Researcher: The target is gamma-aminobutyric acid receptor-associated protein-like 1, from Osteoglossocephalai: MSSQYQRSVPVEVRRAEGERVRAKHPDKIPIIVERAQRSRAPELDKKKYLVPSDLTVGQLCFLIRQRVSLRPEEALFFFVNNSLPPSSSPLSAVYEEHHEEDLFLYMTYSNESVYGA

The starting antibody Fv, numbered sequentially along each chain, is: VH: QVQLVESGGGVVRPGRSLRLSCAASGFTFSRNNMNWVRQAPGKGLEWVAYINDNSDEIYYRDSVKGRFTISRDDSKNTLYLQMNSLRTEDTAVYYCARATRILDIDDDGSYQIDVWGLGTTVTVSS VL: DIVMTQSPLSLSVTPGEPASISCRSSQSLLDSYKMLALDWYLQKPGHSPQLLIYLAALRASGVPDRFSGSGSGTEYTLKISRVEAEDVGVYYCMQTLQTRFTFGQGTKLEIK

Predicted structure:
């Protein structure tokens, strides 16, 4: 499934930015974080992020929860290629396995544990 | 690997000058914000000066303003601190430190000091 | 400048017992992205400072899970659930809301 960012920005522009960011910050991971299309979770006002390479999926989830002001009892799930990566995984490992041709890692979040719900 | 190595410290008398250097490696120096932080013997950490990546934002702590000049040479991957009119209270270990933004691809957001050098000692005594 | 005030300034702890260090800021450290711009550093004897906690609550790489951070607004806390001998050193909070970074005075942790 293509992301909203991929549909709105040409691949050559995205790749040029990905190459620039990776060269400038080899110790960081460029990520596109978007809300799943049918999720009722609050939408982020910013989708492009640059994070430390050893930040875990769980830590990213914590930061995004803070940005959207979720209450502790409200659930948030992160997806890469329609599956739930382990919360203990470092983003560098997720990136190596799942980054796109434009050198970004694409992640979506949802209030439900089933992608696209 | 990311590394910061300071040099140029020494023993000088009050009123004299020193220039500190910090050699950076393992990252794109020209795209990163840099700081000097110092620590007097037996005392806490004290921020001294900041310079952003394109040198258009420069800040100093008040006690050094007008006496110290932070600068960078991106072609040499080197940060500098020119310290003029040195005083005994400037005696400290001086650390070079990289400040980087978290959650920020567009230069917005919170900062972190994620890399510290080994430090170089400046002693100002008569 | 934002004033950072730590307490206690010295702490002596029996190994295996918890420790708690407080940091208060002269103004809220909540940034425009709803992140808490507060970091914790440990300086072990004879070493450069090392980052322990960033954004008030996130552990840096290689930091054991016995370290935790919390807080909001102007009040922040670093906790060590079980102090070990390697935890000896001086702990600093630092605000990152403004690029004119400011540190707390430091808290020296010693083993009884």
């Amino acid at each position: 499934m293509s992301s909203q960012y991929q549909r709105s920005v040409p691949v050559e522009v995205r790749r040029a930015e990905g190459e620039r960011v990776r060269a400038k910050h080899p110790d960081k991971i460029p990520i596109i974080v978007e809300r799943a299309q049918r999720s009722r979770a609050p939408e982020l006002d910013k989708k492009k992020y640059l994070v430390p390479s050893d930040l875990t999926v769980g830590q990213l989830c914590f930061l995004i929860r803070q940005r959207v002001s979720l209450r502790p009892e409200e659930a948030l799930f992160f997806f890469v290629n329609n599956s739930l990566p382990p919360s203990s995984s470092p983003l560098s490992a997720v990136y190596e396995e799942h980054h796109e041709e434009d050198l970004f890692l694409y992640m979506t979040y949802s209030n439900e544990s089933v992608y696209g719900a | 690997q990311v590394q910061l190595v300071e040099s140029g410290g020494g023993v000088v008398r009050p009123g004299r000058s020193l220039r500190l250097s910090c050699a950076a490696s393992g990252f794109t120096f020209s795209r990163n914000n840099m700081n000097w932080v110092r620590q007097a013997p037996g005392k806490g950490l004290e921020w001294v000066a900041y310079i952003n990546d394109n040198s258009d934002e420069i800040y100093y702590r008040d006690s050094v303003k007008g006496r110290f000049t932070i600068s960078r040479d991106d072609s040499k991957n080197t940060l500098y601190l020119q310290m003029n009119s040195l005083r005994t209270e400037d005696t400290a270990v001086y650390y070079c430190a990289r400040a980087t933004r978290i959650l920020d691809i567009d230069d917005d957001g919170s900062y972190q000091i994620d890399v510290w050098g080994l430090g170089t000692t400046v002693t100002v005594s008569s | 400048d934002i004033v950072m005030t730590q307490s206690p300034l010295s702490l002596s702890v029996t190994p295996g017992e918890p420790a708690s260090i407080s940091c208060r800021s002269s103004q809220s450290l909540l940034d425009s992205y709803k992140m808490l711009a507060l970091d914790w550093y440990l300086q072990k004897p004879g070493h450069s400072p090392q980052l322990l906690i960033y954004l008030a609550a996130l552990r840096a790489s290689g930091v054991p899970d016995r370290f935790s951070g919390s807080g909001s607004g102007t009040e922040y806390t670093l906790k060590i659930s079980r102090v070990e001998a390697e935890d000896v050193g001086v702990y600093y909070c630092m605000q990152t809301l403004q690029t004119r970074f400011t540190f707390g005075q430091g808290t020296k942790l010693e083993i009884k």

Modeller: All structures and outcomes here come from comparing predicted interfaces, not from measurement.

Researcher: The first round puts glutamine in place of H:Asn32 on the heavy chain and tyrosine in place of L:Leu58 on the light. On the target, whose residues take no prefix, the asparagine grazes Lys24 and His25, and the leucine rests against Gln59, Phe62 and Leu63. Enhancing, neutral or detrimental?

Modeller: Detrimental, in the prediction. No reliable pose emerges, so neither edit can be singled out.

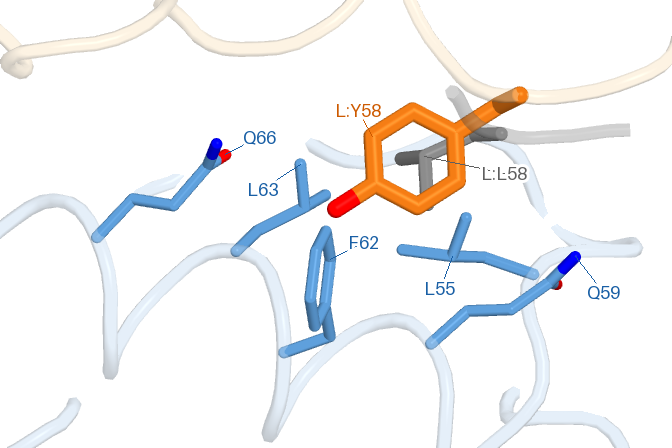
Tyrosine in place of L:Leu58 near Gln59, Phe62 and Leu63, with the old side chain gray, the new orange and target residues blue. Only one of the repeated predictions is pictured each time, with dashes for its possible hydrogen bonds; the text counts only contacts that most of the models share.

Researcher: How does binding change with proline in place of H:Asp104, which forms a salt bridge with Lys46, and glutamate in place of L:Lys34, which hydrogen-bonds to Ser69?

Modeller: Predicted binding erodes, and the pose is uncertain. Proline may distort CDR-H3, or the charge reversal may disturb CDR-L1.

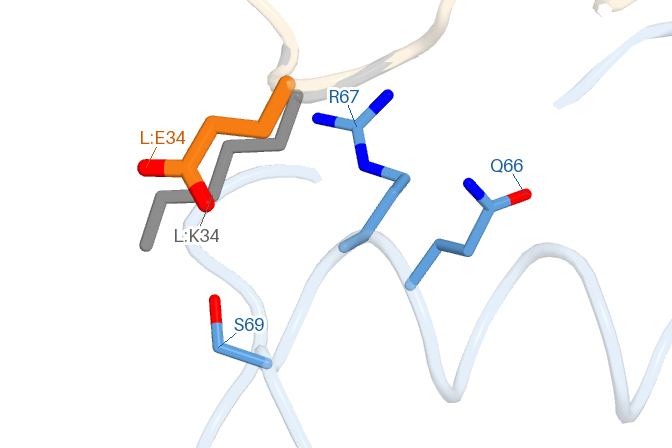
Glutamate in place of L:Lys34, overlaid on the earlier pose near Gln66, Arg67 and Ser69.

Researcher: Take glutamate in place of both H:Thr100, which leans on Lys28, and H:Arg101, which brushes Lys28 and Leu50. Gain, loss or no change?

Modeller: A computed loss, without a dependable pose. A nearby lysine apparently isn't enough to justify two more acids in an already acidic loop.

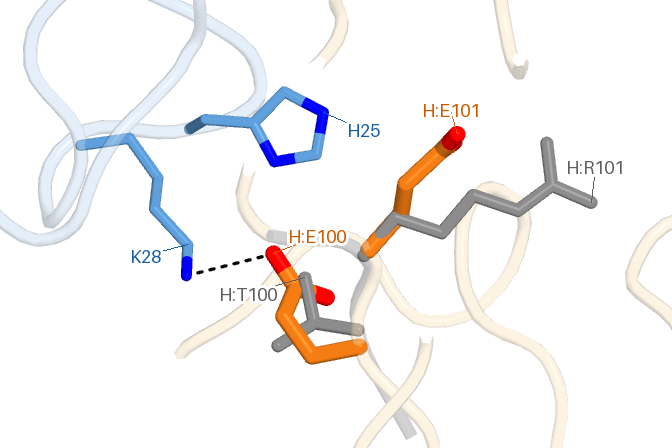
Glutamate in place of H:Thr100 and H:Arg101, near His25 and Lys28.

Researcher: Next come serine in place of H:Thr28, which hydrogen-bonds to the Ala23 backbone, and valine in place of L:Leu55, which contacts Leu63. Do they strengthen binding?

Modeller: No, modelled binding stays about the same, so neither is kept. Serine only skims Lys24, valine retains Leu63, and L:Met35 loses Arg67. The Ala23 bond seems dispensable.

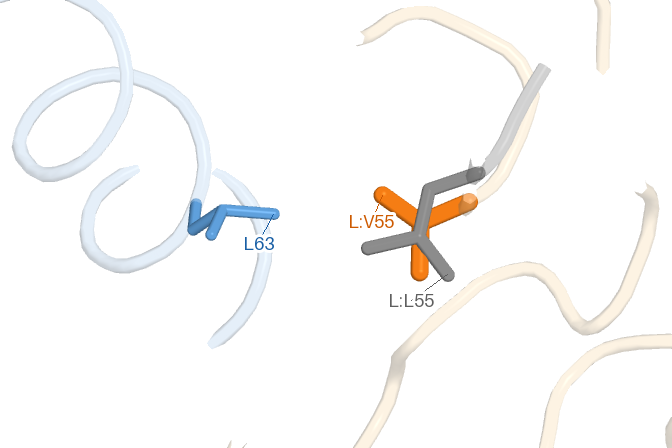
Valine in place of L:Leu55, beside Leu63.

Researcher: How is binding affected by valine in place of L:Ala57, which touches Phe62, and phenylalanine in place of L:Leu58, which touches Gln59, Phe62 and Leu63?

Modeller: Negatively, by prediction, with no trustworthy pose. There may be little room for extra bulk against this target helix.

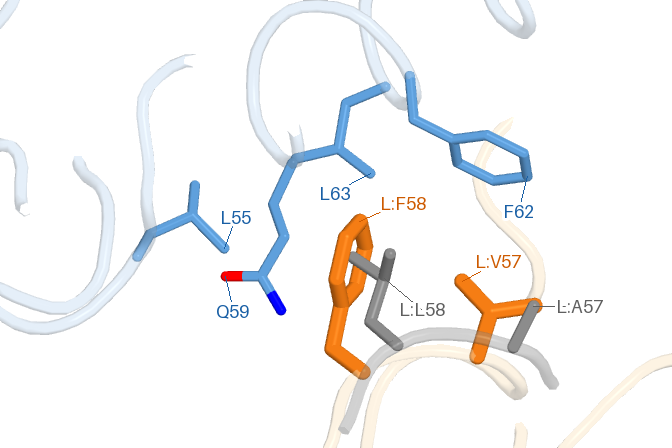
Valine in place of L:Ala57 and phenylalanine in place of L:Leu58, near Gln59, Phe62 and Leu63.

Researcher: Consider asparagine in place of H:Gly26, which has no steady contact, and glutamine in place of L:Lys34, the partner of Ser69. Up, down or flat?

Modeller: Flat, as computed, so the start remains the parent sequence. Asparagine finds no lasting partner, and glutamine merely brushes Arg67. A new contact between L:Tyr33 and Tyr49 may offset the lost Ser69 bond.

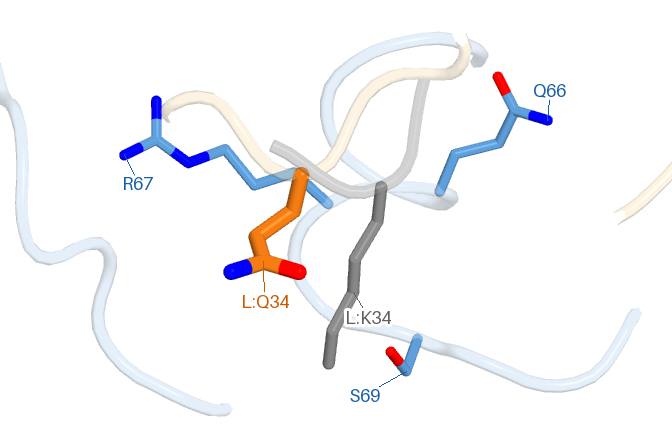
Glutamine in place of L:Lys34, near Gln66, Arg67 and Ser69.

Researcher: How would you classify glutamine in place of L:Tyr33, which lies against Arg67, with isoleucine in place of L:Leu58, against Gln59, Phe62 and Leu63?

Modeller: Strongly enhancing in the prediction, and both enter the parent sequence. Glutamine hydrogen-bonds to Lys46 and Arg67, with a backbone bond to Arg67 too, while isoleucine keeps the leucine's partners. An amide plausibly suits those basic residues, though the edits aren't separated.

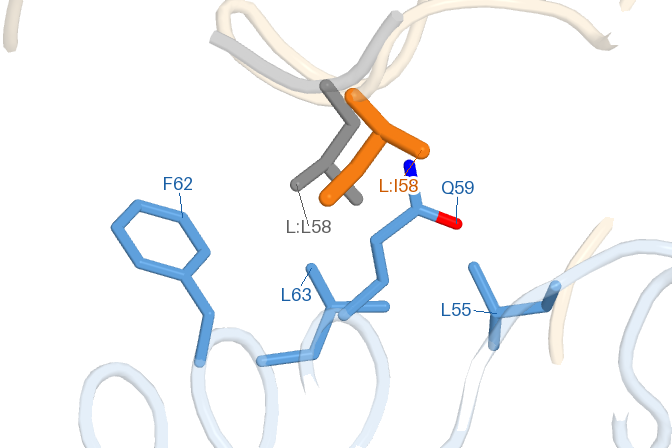
Isoleucine in place of L:Leu58, near Gln59, Phe62 and Leu63.

Researcher: L:Lys34 now forms a salt bridge with Asp45 and contacts Arg67. What happens with alanine in place of L:Lys34, plus isoleucine in place of L:Leu55, which meets Leu63?

Modeller: Expected binding erodes sharply. Isoleucine still meets Leu63, but alanine scarcely reaches Gln66 and Arg67. Losing the long, charged side chain is the likelier cause.

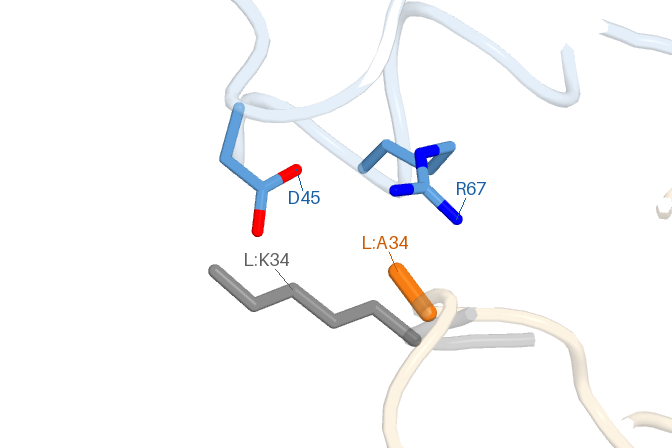
Alanine in place of L:Lys34, near Asp45 and Arg67.

Researcher: Now take asparagine in place of H:Ile105, nestled against Lys48, Tyr49, Leu50 and Phe104, and arginine in place of L:Lys34, against Asp45 and Arg67. Gain, loss or no change?

Modeller: A predicted loss. Asparagine rests on Lys46 alone, while arginine contacts Arg67, hydrogen-bonds to Ser69 and makes a backbone bond with Gln66. H:Asp104 gains a backbone bond to Leu50, and L:Gln33 loses Lys46. Giving up the isoleucine's hydrophobic packing probably outweighs the gains.

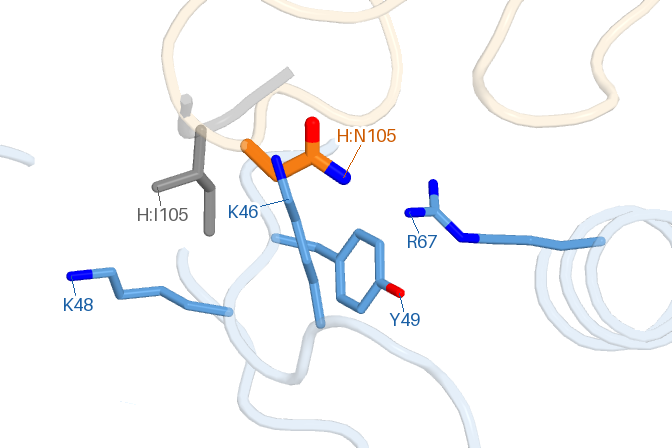
Asparagine in place of H:Ile105 near Lys46, Lys48 and Tyr49, with the old binder overlaid on the new pose.

Researcher: Does binding strengthen with aspartate in place of L:Leu36, which grazes Gln66, and glutamate in place of framework residue L:Tyr54, which grazes Pro52 and Leu55?

Modeller: No, it is predicted to get far weaker, with no settled pose. Charges may be costly to bury beside this largely nonpolar patch.

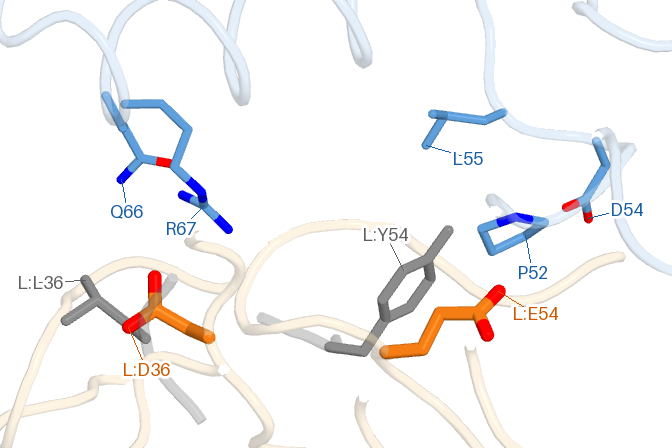
Aspartate in place of L:Leu36 and glutamate in place of L:Tyr54, near Pro52, Asp54, Leu55 and Gln66.

Researcher: How is binding affected by asparagine in place of L:Lys34, which engages Asp45 and Arg67, and phenylalanine in place of L:Ile58, which contacts Gln59, Phe62 and Leu63?

Modeller: Very negatively, as modelled, and the pose is unresolved. Asparagine cannot keep the salt bridge, and a ring may again crowd the helix.

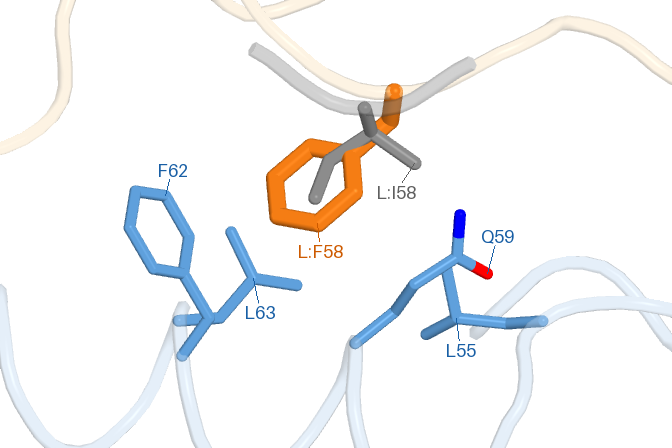
Phenylalanine in place of L:Ile58, near Gln59, Phe62 and Leu63.

Researcher: Next are methionine in place of H:Ile102, which skims Leu50, and glutamate in place of H:Asp106, which pairs with Lys48 but sits near the like-charged Glu17. Up, down or flat?

Modeller: Down, by prediction. Methionine reaches Pro52, and glutamate keeps both the salt bridge and the unfavorable neighbor. These contacts don't explain the drop.

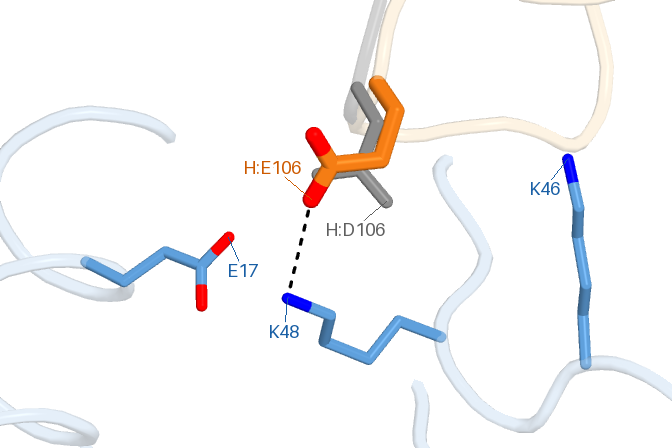
Glutamate in place of H:Asp106, near Glu17, Lys46 and Lys48.

Researcher: Take isoleucine in place of H:Leu103, which touches Val51 and bonds backbone to backbone with Leu50, and arginine in place of L:Lys34, still against Asp45 and Arg67. Enhancing, neutral or detrimental?

Modeller: Greatly enhancing, as computed, and both join the parent sequence. Isoleucine meets Leu63, while arginine lies along Arg67 and makes a backbone bond with Gln66. The Leu50 bond passes to H:Asp104, H:Ile102 gains a backbone bond with Lys28, H:Ile105 meets Lys46, and H:Asp106 escapes Glu17. This reseating of CDR-H3 may outweigh the bonds lost from H:Arg31 to Ala23 and H:Asp53 to Lys24. Arginine also appeared in a losing pair, so its partner edit matters.

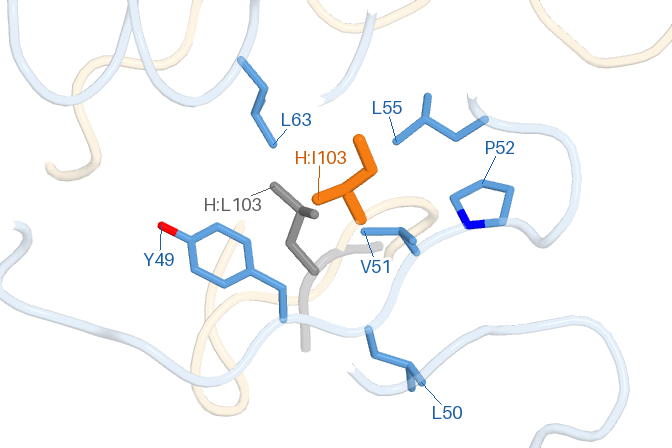
Isoleucine in place of H:Leu103, near Leu50, Val51, Pro52 and Leu63.

Researcher: How does binding change with glycine in place of H:Asp104, now the backbone partner of Leu50, and methionine in place of L:Leu36, which brushes Gln66?

Modeller: Predicted binding erodes badly. Glycine only grazes Tyr49 and Leu50, and methionine still brushes Gln66. The loop's new contacts with Lys28, Leu63 and Lys46 vanish, though the Ala23 and Lys24 bonds return. Glycine may be too flexible to hold the backbone pairing.

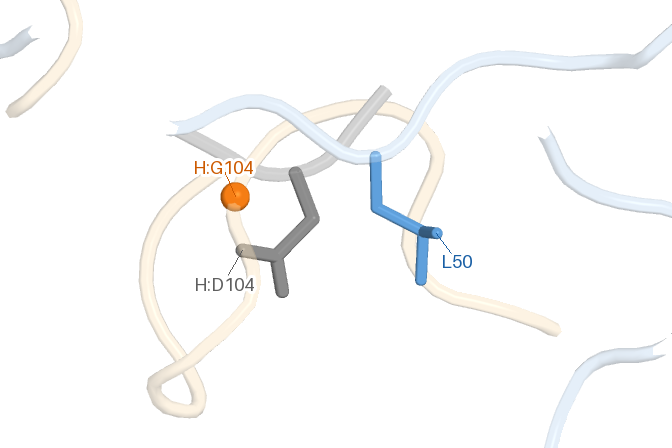
Glycine in place of H:Asp104, beside Leu50.

Researcher: Gain, loss or no change from proline in place of H:Asp104, bonded to Leu50, and aspartate in place of L:Ile58, now only lightly touching Leu55, Gln59 and Leu63?

Modeller: A large computed loss, with no credible pose. Proline lacks the backbone NH that pairing may need, and aspartate probably suits the leucines poorly.

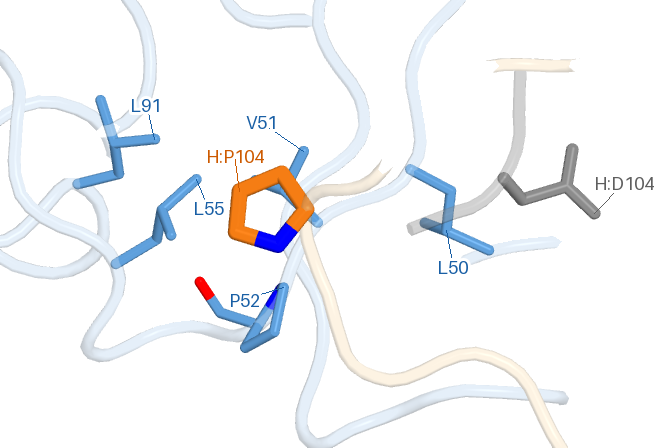
Proline in place of H:Asp104, overlaid on the earlier pose near Leu50, Val51 and Pro52.

Researcher: Consider asparagine in place of H:Arg31, which touches Lys24 and bonds to its backbone despite their like charges, and glutamine in place of H:Asp104, paired with Leu50. Do they strengthen binding?

Modeller: Yes, predicted binding strengthens, and both are kept. Asparagine has no steady contact, while glutamine preserves the Leu50 bond and adds packing there. H:Ile103 gains Pro52 and H:Asp106 bonds to the Lys48 backbone. Against that, H:Asp107 approaches Glu17, H:Asp108 loses its Lys46 salt bridge, and L:Gln33 loses one Arg67 bond. Closer strand packing, less repulsion at Lys24, or both could explain the gain.

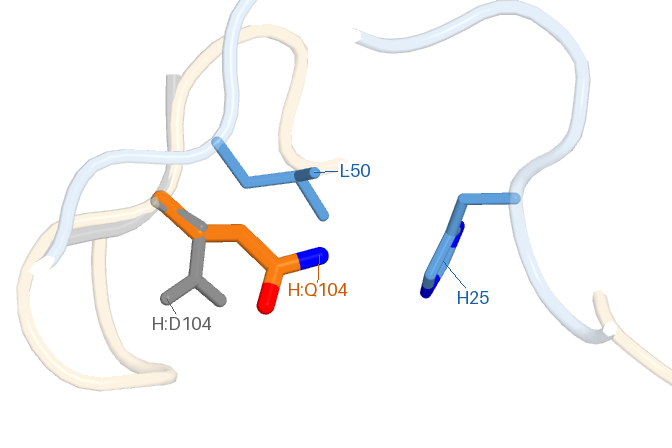
Glutamine in place of H:Asp104, near His25 and Leu50.

Researcher: Which design is best overall?

Modeller: That one, with a confidently modelled interface and far better predicted binding than the start. It carries H:Asn31, H:Ile103, H:Gln104, L:Gln33, L:Arg34 and L:Ile58: VH: QVQLVESGGGVVRPGRSLRLSCAASGFTFSNNNMNWVRQAPGKGLEWVAYINDNSDEIYYRDSVKGRFTISRDDSKNTLYLQMNSLRTEDTAVYYCARATRIIQIDDDGSYQIDVWGLGTTVTVSS VL: DIVMTQSPLSLSVTPGEPASISCRSSQSLLDSQRMLALDWYLQKPGHSPQLLIYLAAIRASGVPDRFSGSGSGTEYTLKISRVEAEDVGVYYCMQTLQTRFTFGQGTKLEIK

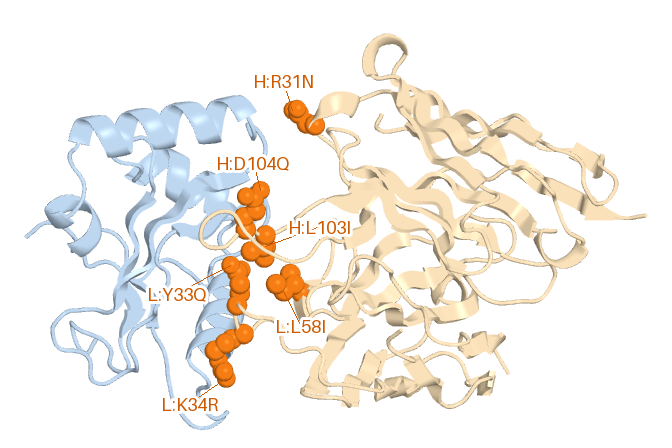
The final complex, with the target pale blue, the binder pale orange and side chains that differ from the start as orange spheres.

Researcher: What does this target want from a binder?

Modeller: The predictions favor a CDR-H3 making backbone bonds to the strand residues Lys28, Lys48 and Leu50. Glutamine at H:104 suits Leu50, flanked by aliphatic side chains at H:103, against Val51, Pro52 and Leu63, and at H:105, against Lys46, Tyr49 and Arg67.

On the light chain, they favor glutamine at L:33 and a long, basic side chain at L:34 around Arg67, with nonpolar L:Met35, small L:Ala57 and aliphatic L:Ile58 along the helix bearing Phe62 and Leu63.

They disfavor proline or glycine at H:104, asparagine at H:105, rings or an acid at L:58, and acids at H:100, H:101, L:34, L:36 and L:54. Because every edit came in a pair, each single-position preference remains an inference.